The target is barstar from Crossiella, an inhibitor of the ribonuclease barnase.

Target sequence, possibly a single domain of the protein: MTPVEHVVDGSTLRTGRAALAAFAEALSFPDYFGGNLDALYDCLTDLSWLPAVEHHVHWTHAEVLRRNDPDAFAGISEVLADAVAANPLLTVRVTA

Starting nanobody, numbered sequentially along the chain: EVQLVESGGGLVQAGGSLRLSCVASGIDISDSTLAWYRQPPGNERDWVATISGTATLYADSVKGRFTVSRDNAKNTLYLQMNSLEPEDTATYYCWDYENRIWGQGTLVTVSS

Folding the sequences together gives this model.
Amino acid sequence: MTPVEHVVDGSTLRTGRAALAAFAEALSFPDYFGGNLDALYDCLTDLSWLPAVEHHVHWTHAEVLRRNDPDAFAGISEVLADAVAANPLLTVRVTA
Amino acid sequence: EVQLVESGGGLVQAGGSLRLSCVASGIDISDSTLAWYRQPPGNERDWVATISGTATLYADSVKGRFTVSRDNAKNTLYLQMNSLEPEDTATYYCWDYENRIWGQGTLVTVSS
Repeated sequence: MTPVEHVVDGSTLRTGRAALAAFAEALSFPDYFGGNLDALYDCLTDLSWLPAVEHHVHWTHAEVLRRNDPDAFAGISEVLADAVAANPLLTVRVTA
Repeated sequence: EVQLVESGGGLVQAGGSLRLSCVASGIDISDSTLAWYRQPPGNERDWVATISGTATLYADSVKGRFTVSRDNAKNTLYLQMNSLEPEDTATYYCWDYENRIWGQGTLVTVSS
């Protein structure tokens, strides 16, 4: 089975709101996505609107959020780790 | 009171290895999501790794060289650092996401 690759381009994501929206776009989150950390976790552990294969998420330029909104970076990184632990089809790579 | 205490830092030559410890008190790390950060001299804190359950996310710059683990019986988080490079020189901190608490840090210096 060929994994699906998803890129979250972080080069302009300076706020948690912008980053959450970028994840929603990259993974085609449903219209009911609430734009918060709990919603991010719920969607990442669901993924039922996508093919039932491995999903590889690559968050690039993640230092942009870390520098500009460190609390949001911490919250998102926590959710990403929790979601990967809970969803065997999800992997995440975070690069600067 | 909740405390995180890092130790194991020191001076090491490039290519060497160190294991850092973060001893927790006041929380049970077995169910915690925890992270390692580092602060190079003169720079901001930089994310190193996050562990939740058995899943670990690593910054790309340390992937393959660093390994996070924990010993629940000792309530201790570890960072095994191999193939150290001068760019790894920093004060290393552990972080507890739930309580938003840092340790005091432990200094790692990698000489060429």

All structures and binding effects here are computed rather than measured, so they may be mistaken.

Does a nanobody carrying S52G and L57I bind less well than the starting design?

Prediction: Yes, much less well. In the binder's CDR2 loop, Ser52 packs against the target's Ala81 and hydrogen bonds to its Asp82, while glycine hardly reaches the surface. Ile57 keeps leucine's contacts with the target's Leu80, Ala81 and Val92 and adds Ser77. New contacts form elsewhere, but the binder's Thr33 also loses its bond to Asp82. Weaker anchoring there may be the cost, though the two mutations can't be judged separately.

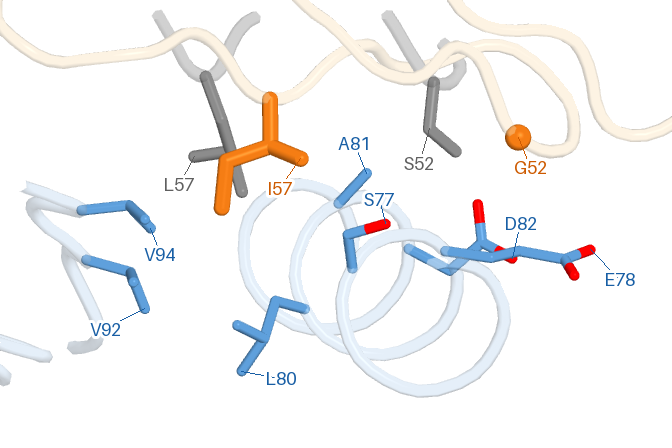
S52G and L57I near the target's Ser77, Ala81, Asp82 and Val92, with old side chains gray, new ones orange and target residues blue. Each close-up shows one of several predicted models, with close polar atoms joined by dashes; some don't hold up in repeat predictions, and the text doesn't count them.

Would T33I with L57G hurt how the nanobody sticks to barstar?

Prediction: Yes, badly, and no reliable pose emerges. Thr33, in CDR1, rests on the target's Glu78 and hydrogen bonds to Asp82. Isoleucine has no hydroxyl for that bond, and glycine removes the side chain with which Leu57 covers a hydrophobic patch. Either loss could be responsible.

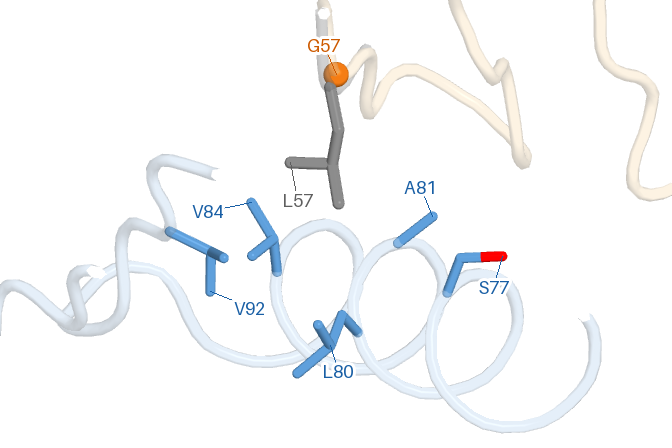
L57G beside the target's Leu80, Ala81 and Val92.

Are S52A and A55G worth keeping for binding?

Prediction: Yes, binding improves greatly. Ala52 gives up serine's bond to the target's Asp82 and packs against Glu78. Gly55 gives up alanine's contacts with the target's Val84 and Ala85, and its backbone hydrogen bonds to Asp82. The binder's Thr33 switches its bond to Glu78, and framework residue Glu44 gains a salt bridge to the target's Arg66, although Tyr97 in CDR3 loses a bond to Ser77.

Smaller residues plausibly let CDR2 settle against the target helix, where backbone NH groups suit a carboxylate. The credit belongs to the pair, and both mutations go into the working design.

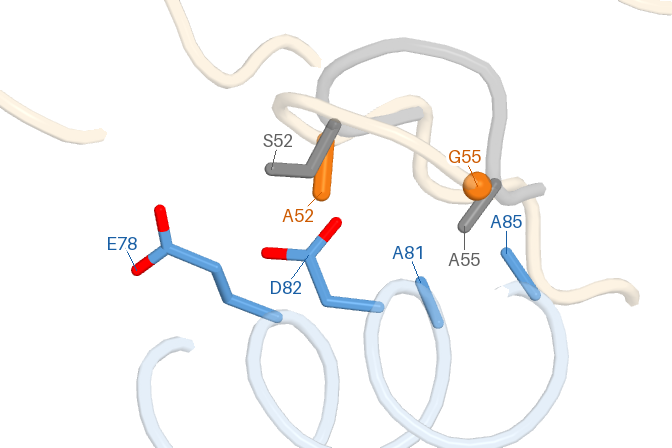
S52A and A55G near the target's Glu78, Ala81, Asp82 and Ala85.

With T54R and G55P in the binder, is the complex more or less stable?

Prediction: Far less stable, with no dependable binding pose. The binder's Thr54 and Gly55 both reach the target's Asp82 through their backbones. Proline has no backbone NH to donate and restricts the loop's shape, while arginine adds considerable bulk. Either might disrupt the turn.

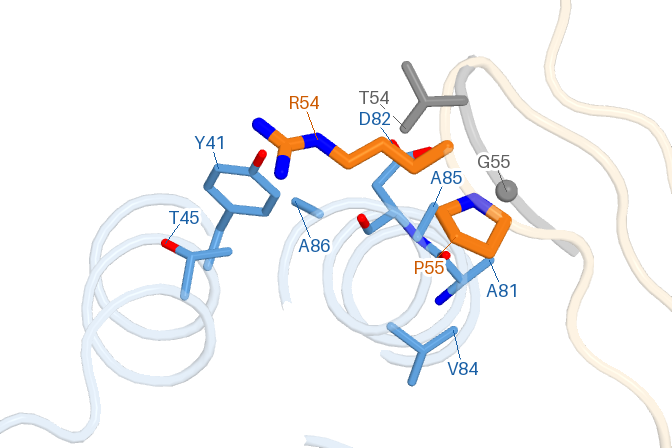
T54R and G55P near the target's Ala81, Asp82 and Ala85.

Does the L57F and R100Y variant bind less well than the working design?

Prediction: Yes, by a wide margin, and its placement on the target is uncertain. Leu57 in the working design nestles among the target's Ser77, Leu80, Ala81, Val92 and Val94, where a rigid ring may not fit. Tyrosine, meanwhile, lacks the charge that lets Arg100 in CDR3 form a salt bridge with the target's Asp71. Both mutations are suspects.

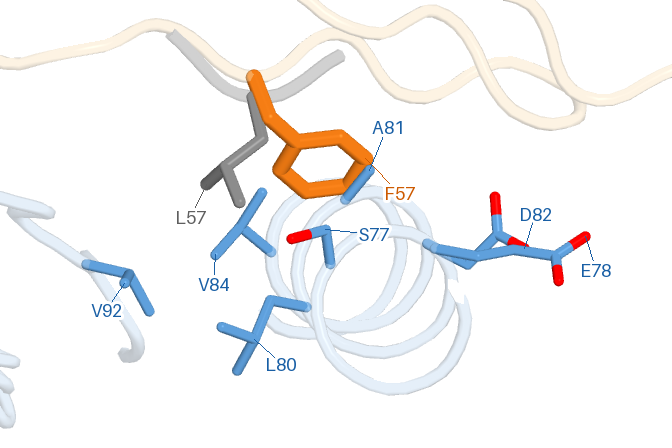
L57F among the target's Ser77, Leu80, Ala81 and Val92.

Would A52N hurt binding?

Prediction: Yes, severely, leaving no trustworthy pose. The binder's Ala52 lays just a methyl group against the target's Glu78. Asparagine could offer hydrogen bonds to the nearby acids, but it is larger, and the result suggests there is little room where CDR2 meets the helix.

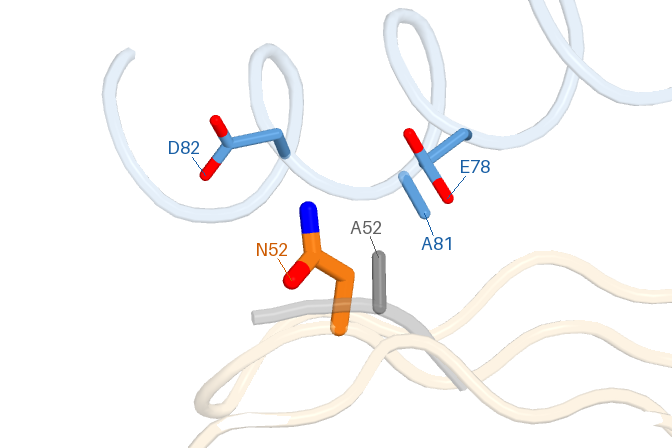
A52N next to the target's Glu78, Ala81 and Asp82.

If T54S and L57F were adopted, would they be worth keeping?

Prediction: No, binding declines sharply and the model finds no convincing pose. Serine at binder position 54 is a modest change that could still offer its backbone to the target's Asp82. Phenylalanine in Leu57's hydrophobic site seems the likelier problem, since it appears in another poorly faring pair, but neither design tests it alone.

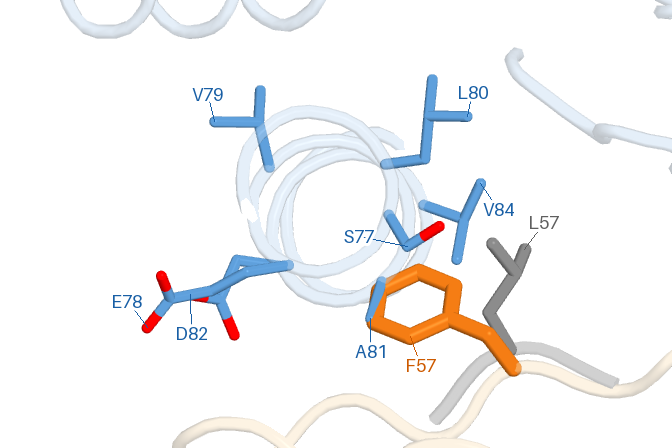
L57F beside the target's Ser77, Leu80, Ala81 and Val84.

Does L57Y make the complex more or less stable?

Prediction: Much less stable, without a settled pose. Here an aromatic residue at binder position 57 is the only change. The patch around the target's Leu80, Val92 and Val94 accommodates leucine, and tyrosine's long ring and polar tip probably match it poorly.

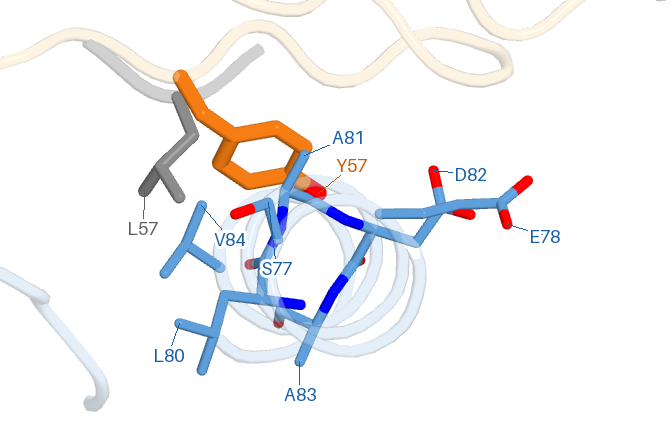
L57Y near the target's Ser77, Leu80, Ala81 and Val84.

Does the R100L variant bind less well than the working design?

Prediction: Yes, far less well. The binder's Arg100 forms a salt bridge with the target's Asp71, which the shorter, uncharged leucine only grazes. The losses spread into the framework: Glu44 lets go of the target's Arg66 and Arg67, and Lys63 loses a hydrogen bond to the backbone of the target's Val92. The charge pair apparently helps seat the whole nanobody.

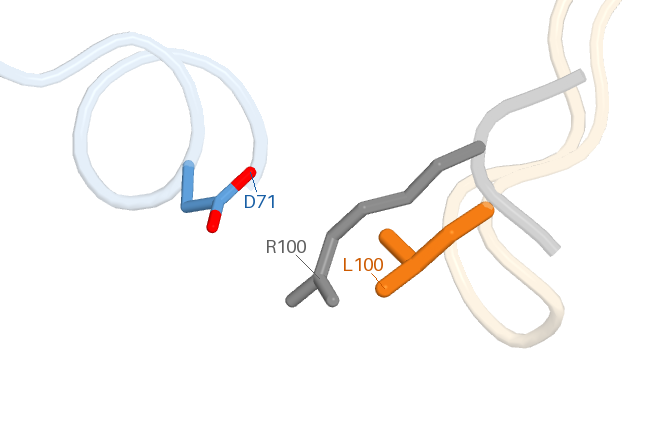
R100L opposite the target's Asp71.

Would G55K hurt the nanobody's hold on barstar?

Prediction: Yes, greatly, and no clear pose remains. A lysine near the target's Asp82 sounds attractive, but the binder's Gly55 already bonds to that residue through its backbone. The turn may depend on glycine's small size or on backbone angles that other residues adopt less easily.

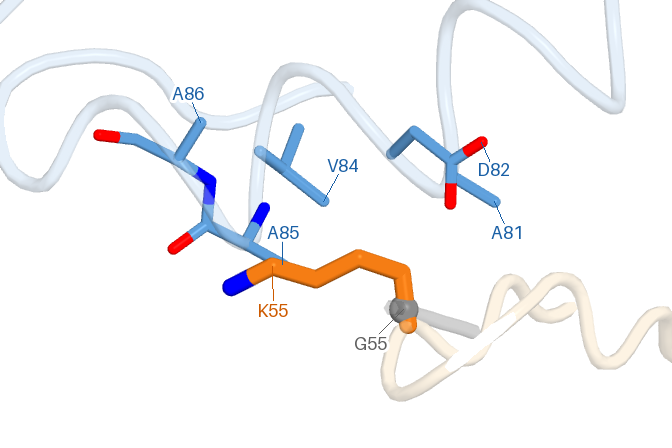
G55K near the target's Asp82, Val84 and Ala85.

Is L57P worth keeping for binding?

Prediction: No, binding falls steeply, with no credible docked arrangement. Proline is nonpolar, but its ring folds back onto the backbone. It probably cannot reach across the target's Leu80, Val92 and Val94 as the binder's Leu57 does, and it may distort the end of CDR2.

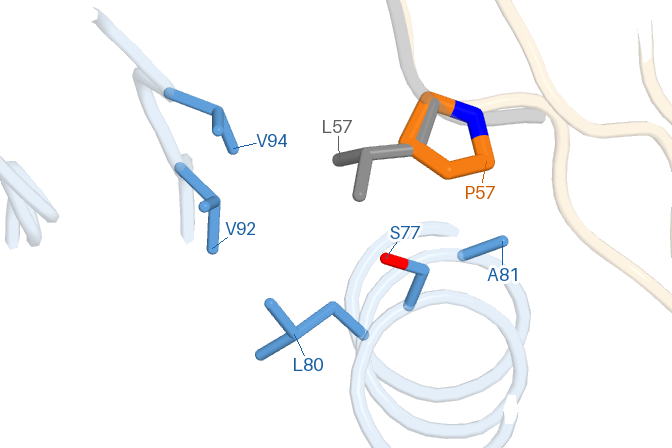
L57P facing the target's Leu80, Ala81, Val92 and Val94.

If T54W goes into the binder, is the complex more or less stable?

Prediction: Far less stable. Thr54's backbone bond to the target's Asp82 disappears, the nanobody shifts to a different pose, and the tryptophan finds no consistent partner. So large a side chain seems incompatible with the way this turn sits on the helix.

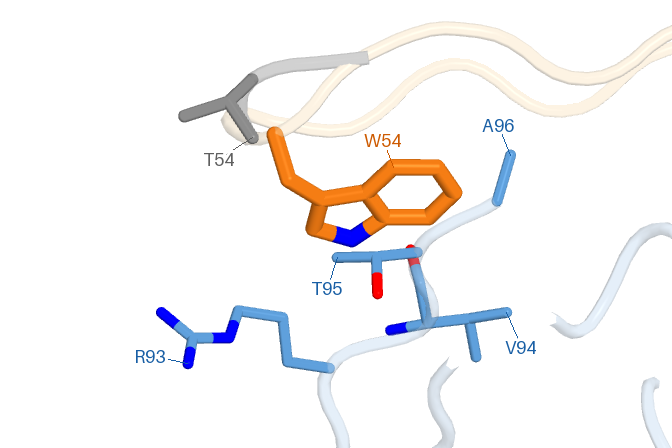
T54W with the target's Arg93, Val94, Thr95 and Ala96.

Does the L57M variant bind less well than the working design?

Prediction: Yes, much less well, and its pose is unreliable. Methionine is hydrophobic and close to leucine in size, so the former contacts with the target's Leu80, Val92 and Val94 don't readily explain such a drop. The site may need leucine's particular branched shape.

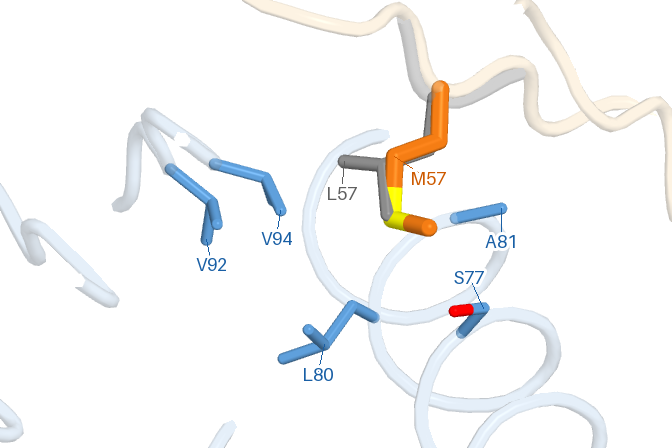
L57M among the target's Ser77, Leu80, Ala81, Val92 and Val94.

Would Y97L hurt how the nanobody sticks to barstar?

Prediction: No, it should actually help. Tyr97 in CDR3 lies against the target's Ala74, Gly75 and Glu78, and its hydroxyl makes no bond to the target in the working design. Leucine keeps Ala74 and Glu78 and gives up Gly75. It gains no new partner, so the contacts alone don't explain the improvement, though a compact side chain may sit more comfortably on the helix. Y97L joins the working design.

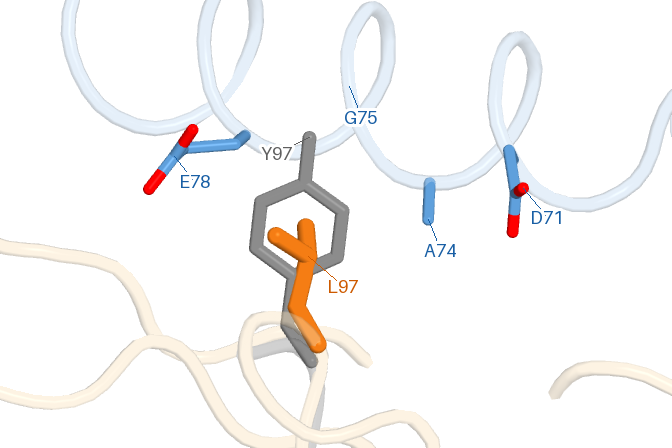
Y97L near the target's Asp71, Ala74, Gly75 and Glu78.

If T54D were adopted, would it be worth keeping?

Prediction: No, binding declines. In the updated working design, Thr54 bonds to the target's Asp82 through both backbone and side chain. Aspartate does neither and merely brushes the target's Ala85, and the binder's Gly53 and Gly55 lose their backbone bonds to Asp82 too. Repulsion between the carboxylates likely pushes the turn away.

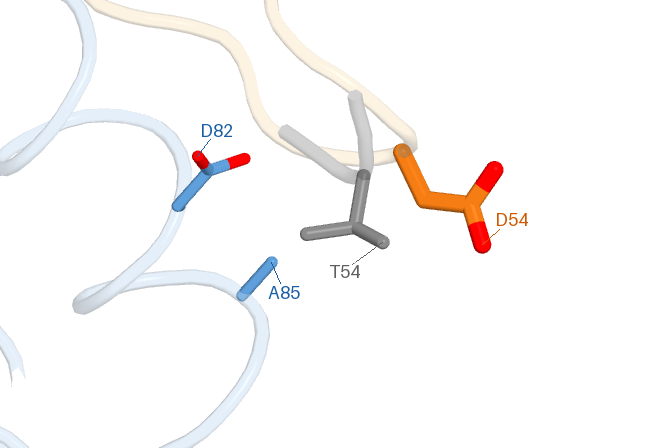
T54D beside the target's Asp82 and Ala85.

Do T33V and G55I make the complex more or less stable?

Prediction: Much less stable, with no well-defined pose. Valine matches the shape of the binder's Thr33 but cannot hydrogen bond to the target's Glu78. Isoleucine puts a bulky branch into the turn where Gly55 meets Asp82. The lysine result suggests that replacing this glycine could be enough, so valine's own effect stays unknown.

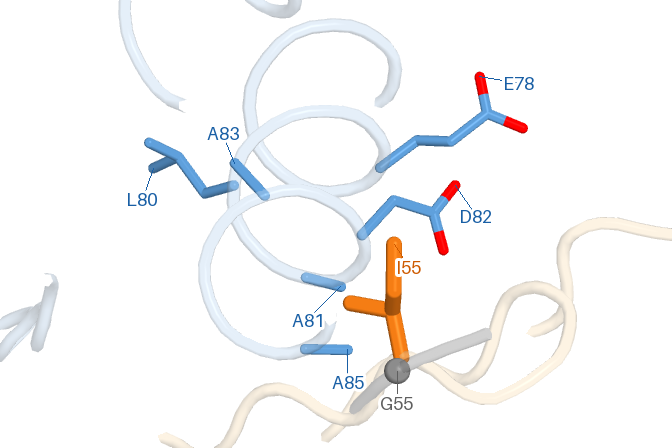
G55I near the target's Ala81, Asp82 and Ala85.

Does the T54V variant bind less well than the working design?

Prediction: No, about as well. Valine loses threonine's side-chain bond to the target's Asp82 but keeps the backbone bond, and the binder's Glu44 drops its salt bridge to Arg66. The hydroxyl thus looks dispensable, provided a compact, uncharged residue keeps the backbone in place. With no clear gain, Thr54 stays.

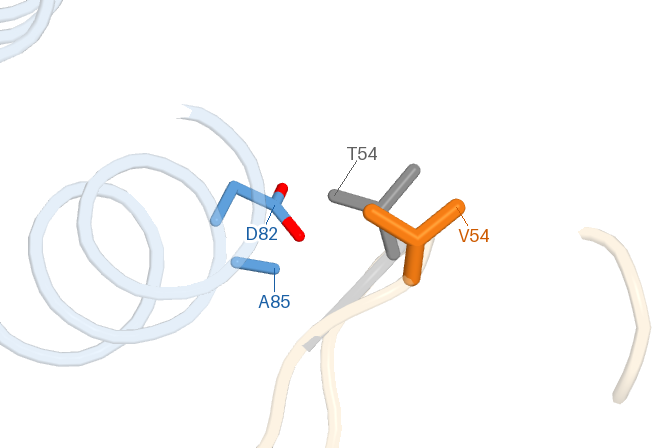
T54V beside the target's Asp82 and Ala85.

Would L57Y hurt binding now that the working design carries Leu97?

Prediction: Yes, heavily, and again the pose is unresolved. The binder's Leu57 still covers the same patch, including the target's Leu80, Val92 and Val94. The change in CDR3 apparently does nothing to make room for tyrosine there.

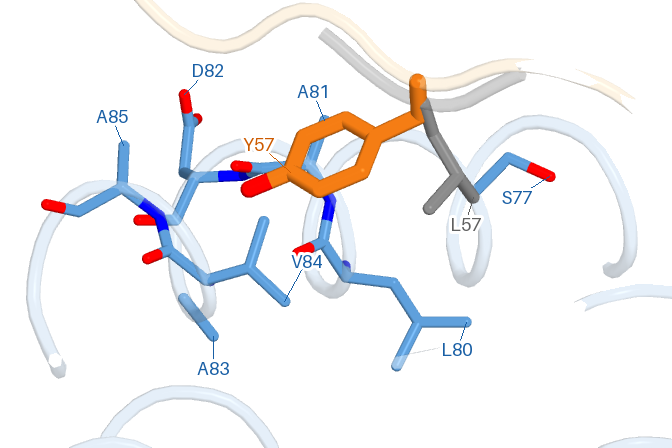
L57Y near the target's Ser77, Leu80, Ala81 and Val84.

Is T50I worth keeping for binding?

Prediction: No, binding drops a long way and no pose can be trusted. Thr50 in CDR2 packs against the target's Ser77. Isoleucine is larger and wholly nonpolar, so it may crowd the helix or suit this polar neighbor poorly.

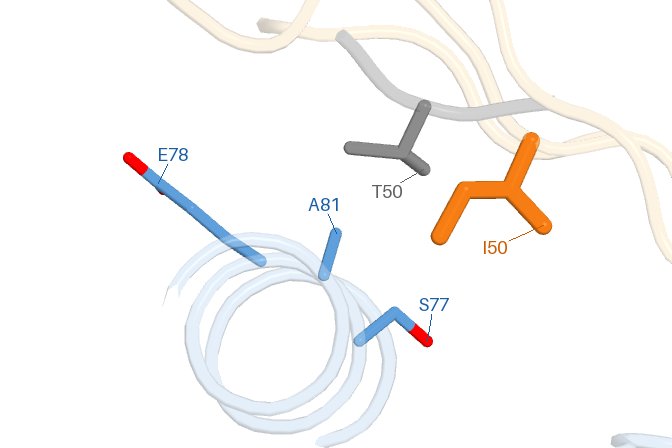
T50I near the target's Ser77, Glu78 and Ala81.

The best design overall carries S52A, A55G and Y97L. It is predicted to bind far better than the starting nanobody, with a confidently modelled interface.

Its sequence is: EVQLVESGGGLVQAGGSLRLSCVASGIDISDSTLAWYRQPPGNERDWVATIAGTGTLYADSVKGRFTVSRDNAKNTLYLQMNSLEPEDTATYYCWDLENRIWGQGTLVTVSS

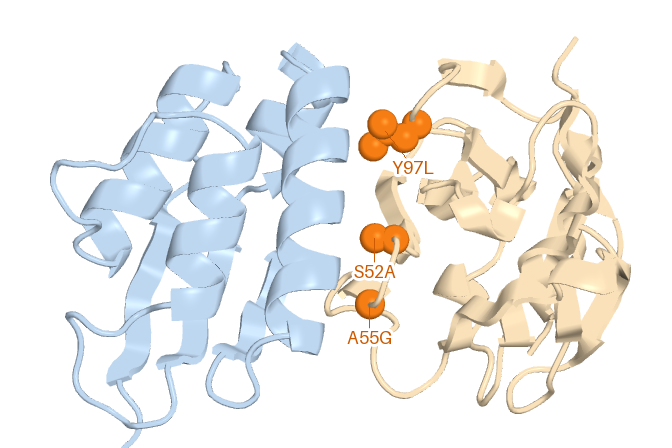
The whole final complex, with the target pale blue, the binder pale orange and side chains that differ from the start as orange spheres.

The predictions favor a binder that lies close along barstar's helix from Asp71 to Asp82 and reaches onto the neighboring strand. The target's Asp82 wants the backbone of a compact CDR2 turn: Gly53, a small uncharged residue such as threonine or valine at 54, and Gly55. Alanine at 52 and threonine at 33 meet the target's Glu78, threonine at 50 rests on Ser77, and leucine is preferred to tyrosine at 97, over Ala74 and Glu78.

Leucine at binder position 57 is the favored match for the patch formed by the target's Leu80, Ala81, Val92 and Val94. Tyrosine, proline and even methionine are each predicted to weaken binding greatly. Position 100 favors arginine, paired with the target's Asp71. The framework also contributes in the model, though it was never mutated: Glu44 and Asp46 pair with the target's Arg66, Asp60 pairs with Arg93, and Trp47 packs against Phe73 and Val94.

The predictions argue against extra bulk at binder positions 50, 52, 54 and 55, a negative charge facing the target's Asp82, and removing the positive charge opposite Asp71.